The starting design was a 118-residue nanobody directed at a toxin from Hyphomicrobiales, possibly a single domain of that protein. All structures and binding effects described here were computed by a structure prediction model, and none was measured. Residues are numbered sequentially along each chain, without an antibody numbering scheme.

Target: MLVNITGDSLSLHGFEWDELKRSVNVQKHGIDFTDAIRVFEDDRAISVRTYSGSDSVRWVTVGLVDGRLVAVIHAQRNDRTRIISARAARNEEHKVYGPP

Starting design: QVQLQESGGGLVQPGGSLRLSCAASGSSLSIYDVGWYRQVPGKERELVATINRGGRTLFADSARGRFTISRGNAKNTVYLQMNNLKPEDTAVYYCWSLRQGPRPTETWGQGTQVTVSS

Folding the sequences together gives this model.
């Protein structure tokens, strides 16, 4: 019903991505974008801006998804959040996040 | 929208200490990541220290071991204790807040000058 009523299905979904990149990300990293977006539910997540070489701002958000530390690269596109990639956190990111 | 006001800057000799305060209004800091950046003229603002909503801290290498960051949510204030100050720490220090999420939103204070000189 959320999808079909006033449930802001687009707002609750609120995310976009390239479906081919989603598939490649599963093959390469074992992480589905549909799972990766749950990183934003981690109150301990850490977000840092990254330089993209253009005027657009990209963010890396590091947080737990299903007990694993992941890094999600994302950017704001109009009213949606574009998921660009998602991967296991690197050693440096583990150090910044700290112990669970 | 949260609004941020820094205080505590000034002139100090090398080896000295300063405590910066950042008072927030318009919203509770408890829902924000907060911290401090600094800027030397002609350079980009650089991270000094942050403390997220869960209390986890992040320090630039230049600050680690000399600076501490804390938040007083009851006083809606974030603090930066700076010890063993060096001339290289001379900069304008900005309070920073982030409403974390898929659409992160930053807010900056007006800045407070810290000058470390003999």
């Amino acid at each position: 019903m959320l999808v079909n009523i006033t449930g802001d299905s687009l707002s609750l979904h609120g995310f976009e991505w390239d479906e081919l990149k989603r598939s490649v990300n599963v093959q390469k990293h074992g992480i589905d974008f549909t799972d990766a977006i749950r990183v934003f539910e981690d109150d301990r997540a850490i977000s840092v801006r990254t330089y993209s070489g253009s005027d657009s701002v990209r963010w890396v958000t590091v947080g737990l998804v299903d007990g694993r530390l992941v890094a999600v690269i994302h950017a704001q596109r109009n009213d949606r959040t574009r998921i660009i990639s998602a991967r296991a956190a690197r050693n440096e990111e583990h150090k910044v996040y700290g112990p669970p | 929208q949260v609004q941020l006001q820094e205080s505590g800057g000034g002139l100090v000799q090398p080896g000295g200490s300063l405590r910066l305060s950042c008072a927030a209004s318009g919203s509770s800091l408890s829902i924000y990541d907060v911290g401090w950046y600094r800027q030397v003229p002609g350079k980009e603002r650089e991270l000094v220290a942050t403390i997220n909503r869960g209390g986890r801290t992040l320090f630039a290498d230049s600050a680690r071991g000399r600076f501490t960051i804390s938040r007083g949510n009851a006083k809606n204030t974030v603090y930066l204790q700076m010890n063993n100050l060096k001339p290289e720490d001379t900069a304008v220090y900005y309070c920073w807040s982030l409403r974390q999420g898929p659409r992160p939103t930053e807010t900056w204070g007006q800045g407070t000058q810290v000058t470390v000189s003999s």

The nanobody sat on the target through CDR2 and CDR3. In CDR3, Q100 hydrogen-bonded to target A45 and S47, P102 rested against F15, F40 and T81, and R103 touched Q76. L98, P104 and E106 gathered around target W59, with E106 also forming a salt bridge to R49. In CDR2, R53 bonded to the backbone of target D43, L58 touched V96, and R56 lay along Y97 and G98, near the like-charged R44.

Each round made substitutions in the parent, meaning the best design up to that point, and was compared with it.

## Round 1: D33N

D33N removed a negative charge from CDR1, where the aspartate had no steady contact with the target. The model predicted impaired binding, and the parent was kept. The variant could not be placed reliably, and the parent's contacts do not explain why.

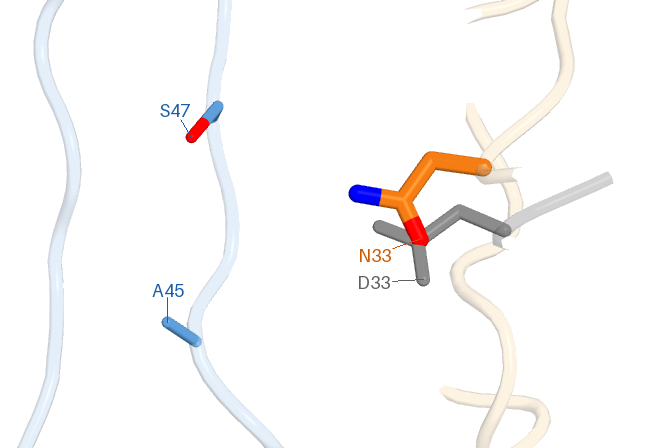
Close-up of D33N near target A45 and S47, with the old side chain in gray, the new one in orange and target residues in blue. Dashes in these pictures mark polar contacts in a single prediction; the description keeps to bonds found in a majority of the models.

## Round 2: L98M, P102W, P104L

These substitutions all fell in CDR3, where L98 had touched target W59, P102 had met F15, F40 and T81, and P104 had lain against W59 and H74. Relative to the parent, predicted binding deteriorated, and no dependable pose emerged. Losing both prolines may have loosened the loop, though the effects could not be separated.

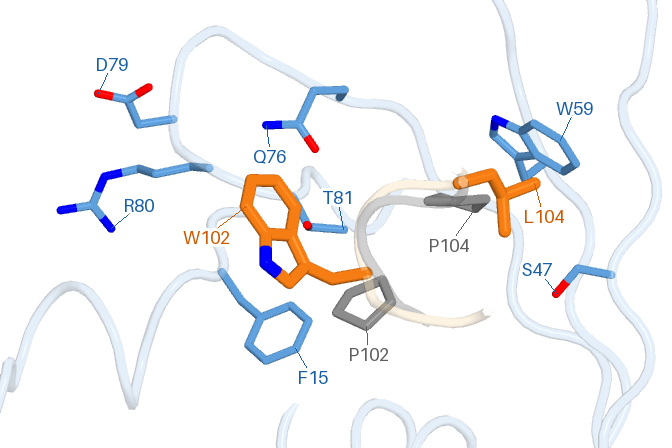
P102W and P104L laid onto the parent's pose, near target F15, W59 and T81.

## Round 3: N52F, G54S

In CDR2, N52 had only grazed target R44, A45 and I46, and G54 had no steady contact. The N52F/G54S variant was predicted to bind better and became the parent.

F52 settled against target I46 and V96, while S54 made no steady contact. Binder R53 gained a hydrogen bond to the A45 backbone, Q100 lost its own bond there, and L58 left V96. A phenyl ring covering nonpolar side chains is a plausible source of the gain, although neither substitution was tried alone.

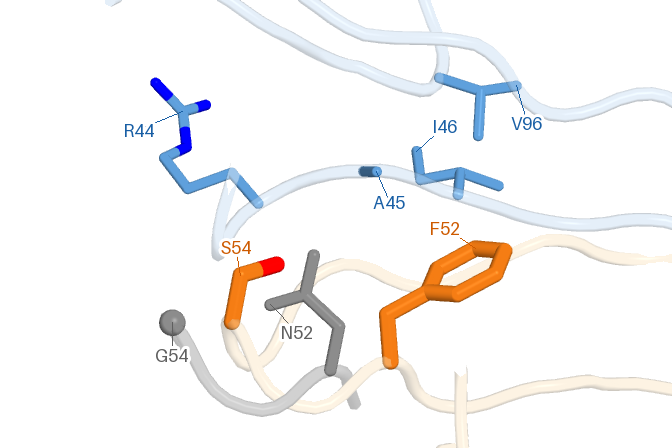
N52F and G54S with target R44, A45, I46 and V96.

## Round 4: D33N, Q100S, R103N

D33 still had no steady contact. In CDR3, Q100 had lain against target I46 and S47, bonding to both the backbone and side chain of S47. R103 had touched Q76 and D79 and bonded to the D79 backbone. Predicted binding went up sharply, and all three substitutions were carried forward.

The pose shifted. N33 and S100 each hydrogen-bonded to the backbone of target S47, and N103 kept only Q76. In CDR2, S54 now bonded to the V96 backbone, R56 formed a salt bridge with E92, and R53 reached I46 while giving up its bond to A45. E106 lay less closely against R49 but kept the salt bridge.

The shorter CDR3 side chains may have let the nanobody settle closer to the strand carrying S47. Since D33N alone had lowered predicted binding in the starting design, its value apparently depended on its surroundings.

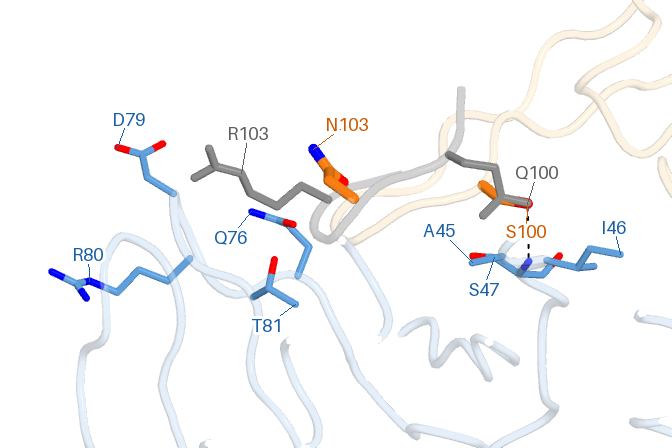
Q100S and R103N with target I46, S47, Q76 and D79.

## Round 5: G101S

G101S added a side chain in CDR3, where the glycine backbone had hydrogen-bonded to target S47. For this variant, predicted affinity declined steeply, and the model found no convincing placement. Serine could in principle make the same bond, so the position probably needs the lack of bulk or the backbone freedom of glycine.

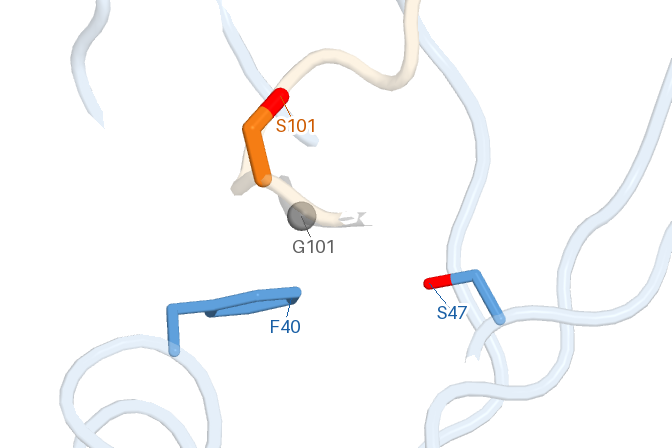
G101S with target F40 and S47.

## Round 6: F52Q

F52Q put a polar amide in place of the CDR2 ring that had covered target I46, V48 and V96. The model predicted severely impaired binding and left the pose uncertain. Glutamine is probably a poor substitute for a broad nonpolar face on this hydrophobic patch.

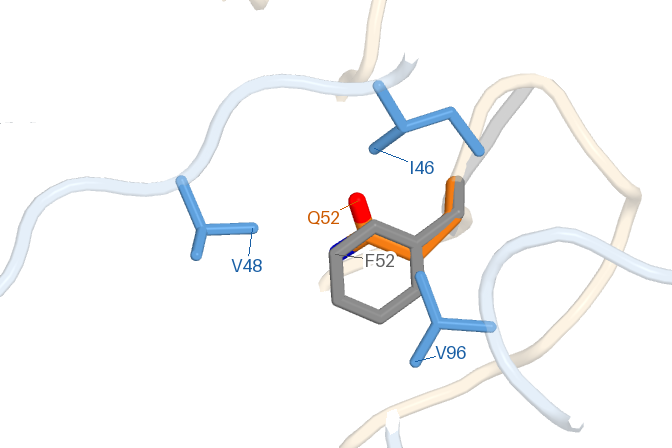
F52Q laid onto the parent's pose, with target I46, V48 and V96.

## Round 7: S54N, S100T, P102L

S54 had bonded to the backbone of target V96, and S100 to that of S47. P102 had nestled against F15, F40 and T81, with its backbone bonded to H74 and T81. Compared with the parent, computed binding deteriorated greatly, and no reliable pose was found. Each replacement was larger than the original, so crowding is possible, but no single one can be blamed.

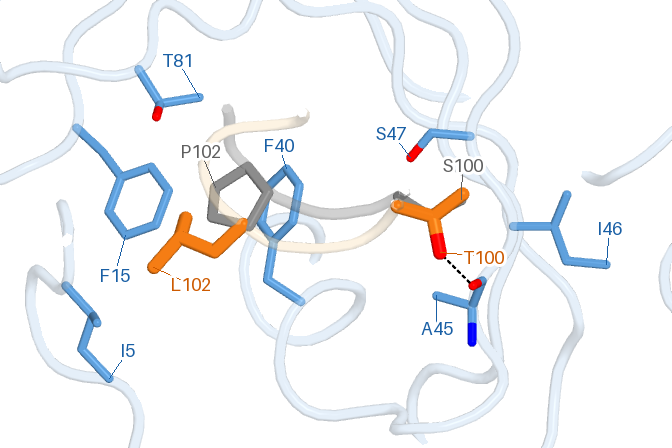
P102L and S100T with target F15, F40, I46, S47 and T81.

## Round 8: P104W

P104W introduced a large aromatic group where the CDR3 proline had fitted against target S47, W59 and H74. The variant was predicted to bind far worse and was dropped. Its placement was uncertain. The compact proline ring likely both suits this spot and holds the loop in shape, and tryptophan would do neither.

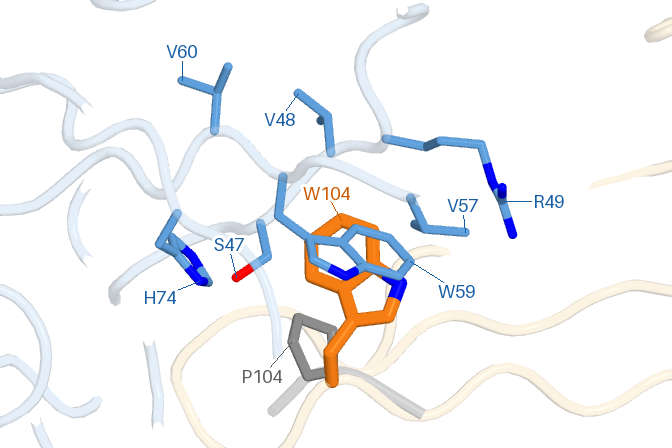
P104W laid onto the parent's pose, with target S47, W59 and H74.

## Round 9: S100N

S100N exchanged a hydroxyl for an amide at the residue that had touched target I46 and bonded to the S47 backbone. Predicted binding went down a long way, with no trustworthy pose. Size alone is an incomplete explanation, since the longer glutamine had been accommodated in earlier designs. The shifted pose may require the particular reach and geometry of serine.

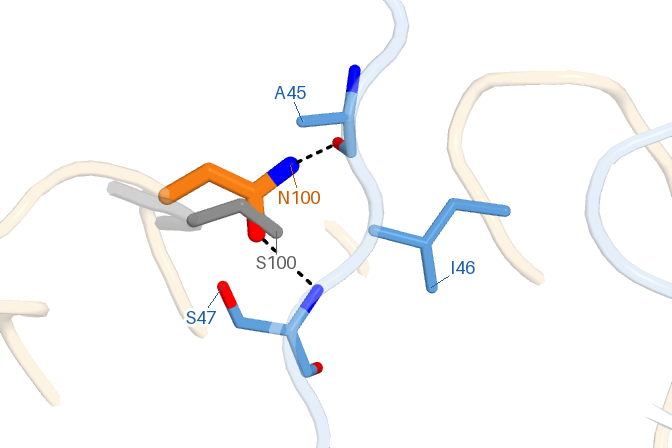
S100N with target A45, I46 and S47.

## Round 10: F52V, G101D, P102L

F52 had spanned target I46, V48 and V96, G101 had bonded to S47, and P102 had sat against F15, F40 and T81. For the triple variant, modelled affinity declined heavily, and the complex was poorly defined. Valine offers less surface than phenylalanine, and aspartate adds bulk and charge where even serine had been disfavored. Either could have contributed, as could the loss of proline.

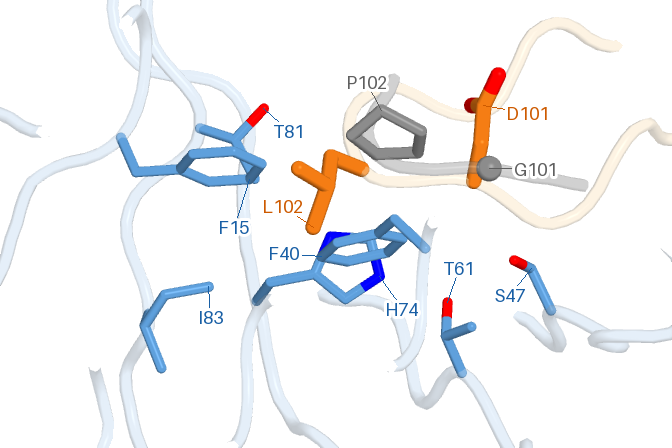
P102L and G101D laid onto the parent's pose, with target F15, F40, S47 and T81.

## Round 11: S54L, S100Y, G101A

These substitutions enlarged small residues that had all made hydrogen bonds, S54 with target V96, and S100 and G101 with S47. The model predicted much weaker binding and could not settle on a pose. Leucine lacks a hydroxyl, while tyrosine and alanine may have crowded the target strand, but their shares are unknown.

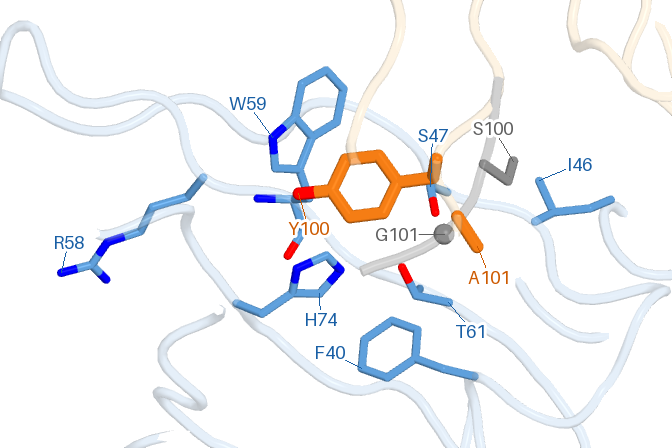
S100Y and G101A laid onto the parent's pose, with target F40, I46, S47 and W59.

## Round 12: R53W, S54P

In CDR2, R53 had bonded to the backbone of target D43 and lain against R44 and I46, while S54 had bonded to the V96 backbone. Against the parent, predicted binding deteriorated markedly.

The pose shifted, leaving W53 touching only R44 and P54 without a steady partner. Binder N33 lost its bond to S47, and R56 moved away from E92 and K95 toward G98. Losing the CDR2 hydrogen bonds to the target backbone probably unseated the neighboring contacts too.

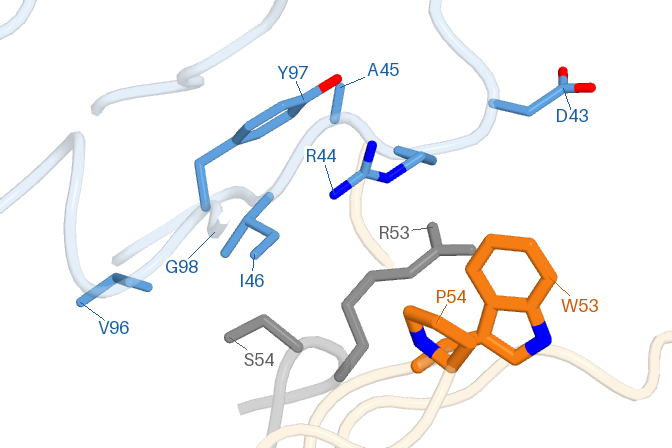
R53W and S54P with target D43, R44, I46 and V96.

## Round 13: S54F

S54F alone replaced the serine that had bonded to the backbone of target V96. The variant was expected to bind far worse and was set aside. F54 leaned on R44 instead, and binder R56 was no longer close to the like-charged K95. Neither change apparently made up for the lost hydrogen bond and added bulk, suggesting that a small polar residue suits this position.

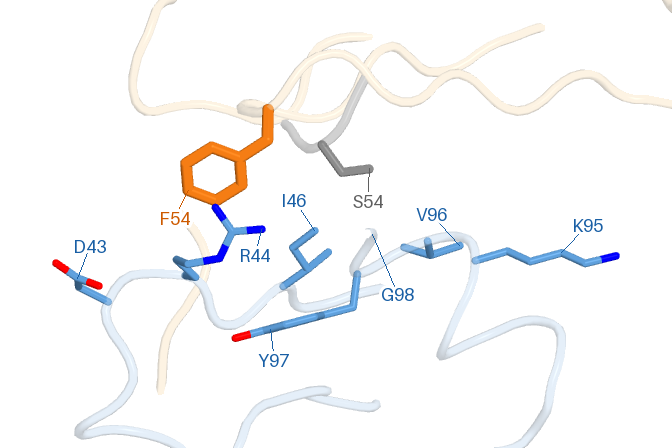
S54F with target R44, V96 and Y97.

## Round 14: R56T, S100A, P104R

R56 had formed a salt bridge with target E92 and lain along K95 and V96. S100 had bonded to S47, and P104 had rested on S47, W59 and H74. Computed binding went down drastically, and no pose was dependable. Contacts in both loops were disturbed at once, so the cause could not be assigned to one substitution.

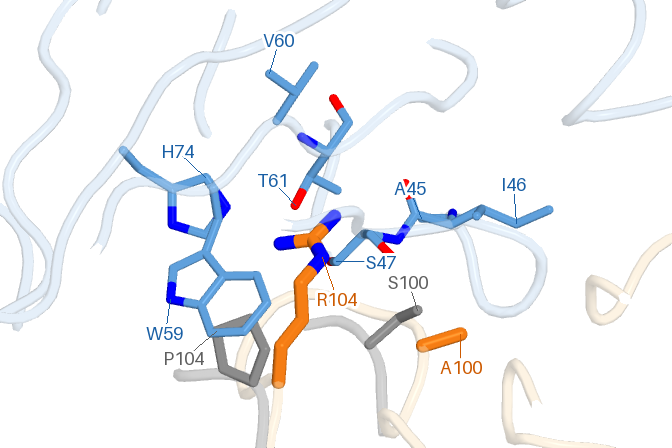
P104R and S100A laid onto the parent's pose, with target I46, S47, W59 and H74.

## Round 15: P102A, P104R

Both CDR3 prolines were replaced, P102 from beside target F15, F40 and T81, and P104 from beside S47, W59 and H74. For this pair, predicted affinity declined sharply, with no well-defined placement. As in round 2, the loop may have lost both rigidity and a close fit to aromatic target residues.

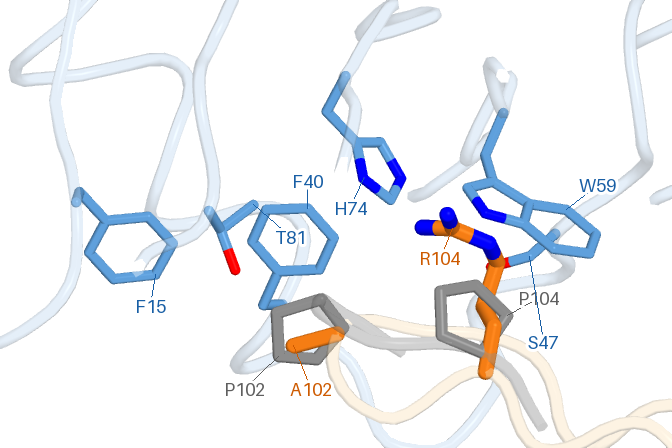
P102A and P104R laid onto the parent's pose, with target F15, F40, W59 and H74.

## Round 16: R56Y

R56Y removed the CDR2 arginine that had paired with target E92 and touched K95 and V96, with its positive charge close to that of K95. The model predicted improved binding, and the variant became the parent.

Y56 hydrogen-bonded to E92 and lay against E92, K95 and V96. Tyrosine probably suits this helix because it keeps a polar link to the glutamate and offers a ring to the nearby side chains, without repelling the lysine.

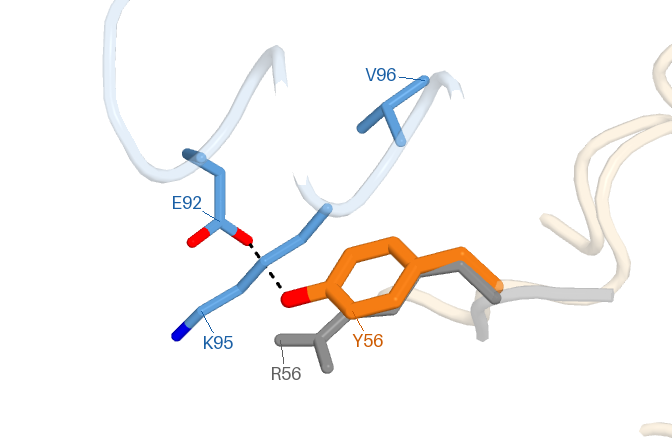
R56Y with target E92, K95 and V96.

## Round 17: N33D, S100G, P104Y

N33 and S100 had both bonded to the backbone of target S47, and P104 had touched S47, W59 and H74. Relative to the new parent, predicted binding deteriorated severely, and the pose was unresolved. Neither aspartate nor glycine has a side chain that normally donates a hydrogen bond, and tyrosine may have been too bulky at 104. These effects were not separated.

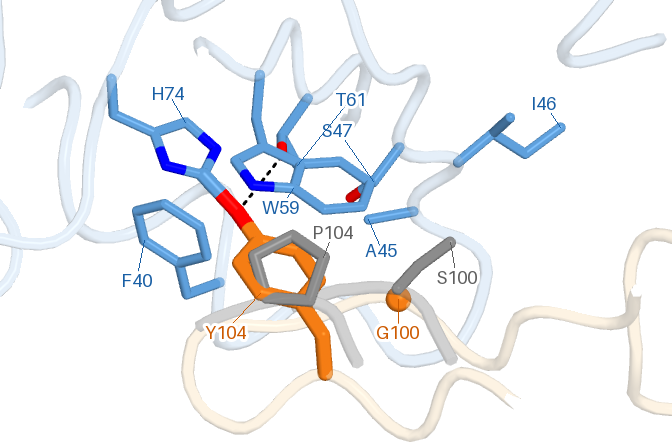
P104Y and S100G with target I46, S47, W59 and H74.

## Round 18: N33F

N33F placed an aromatic ring in CDR1, where the asparagine had bonded to the backbone of target S47. The variant was predicted to bind much worse and was not kept.

F33 touched I46 and S47 but made no hydrogen bond. Binder F52 lost contact with V48, and R53 traded I46 for R44. The ring seems to have given up a polar anchor while also disturbing the fit of CDR2.

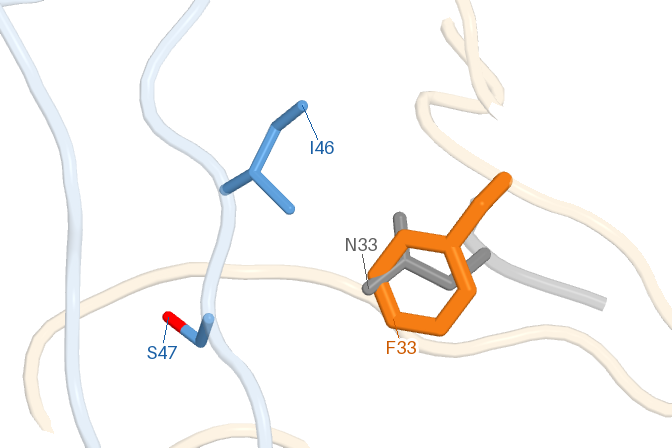
N33F with target I46 and S47.

## Round 19: G101I, N103A, E106Y

In CDR3, G101 had bonded to target S47, N103 had touched Q76, and E106 had paired with R49 while resting on W59. Predicted binding went down steeply, with no credible pose. Round 5 makes the bulk at 101 a likely contributor, though losing the salt bridge or the amide may also have mattered.

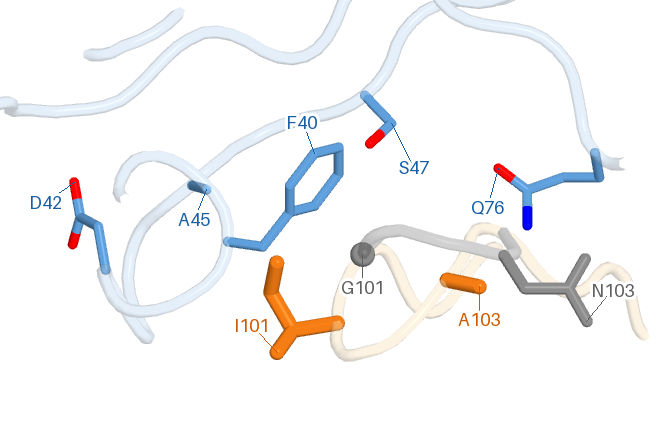
G101I and N103A with target F40, S47 and Q76.

## The resulting design

The best design came from round 16 and carried D33N, N52F, G54S, R56Y, Q100S and R103N. It was predicted to bind far better than the starting design, with a confidently modelled interface.

Final design: QVQLQESGGGLVQPGGSLRLSCAASGSSLSIYNVGWYRQVPGKERELVATIFRSGYTLFADSARGRFTISRGNAKNTVYLQMNNLKPEDTAVYYCWSLRSGPNPTETWGQGTQVTVSS

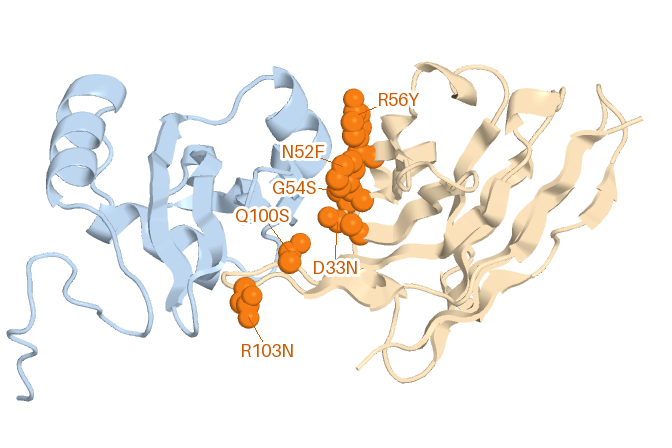
The whole final complex, with the target in pale blue, the binder in pale orange and side chains that differ from the start as orange spheres.

## What this target wants

The predictions favor small or polar residues along the target strand at I46 and S47. Binder N33, S100 and G101 all hydrogen-bonded to S47, and a single substitution at any of them greatly weakened predicted binding. Asparagine at 33 was favored only in the company of other changes.

In CDR2, they favor a large nonpolar ring at 52 over target I46, V48 and V96, a serine at 54 bonded to the V96 backbone, and a tyrosine at 56 against E92 and K95. In CDR3, they favor proline at 104 against W59 and H74, and probably at 102 against F15, F40 and T81. Binder R53 at D43, L98 at W59, N103 at Q76 and E106 at R49 completed the interface, but like P102 they were never varied alone.

The predictions argue against adding a side chain at 101, placing bulky rings at 33, 54 or 104, swapping serine for asparagine at 100, or making 52 polar. At 56, beside target K95, they prefer neutral tyrosine to positively charged arginine.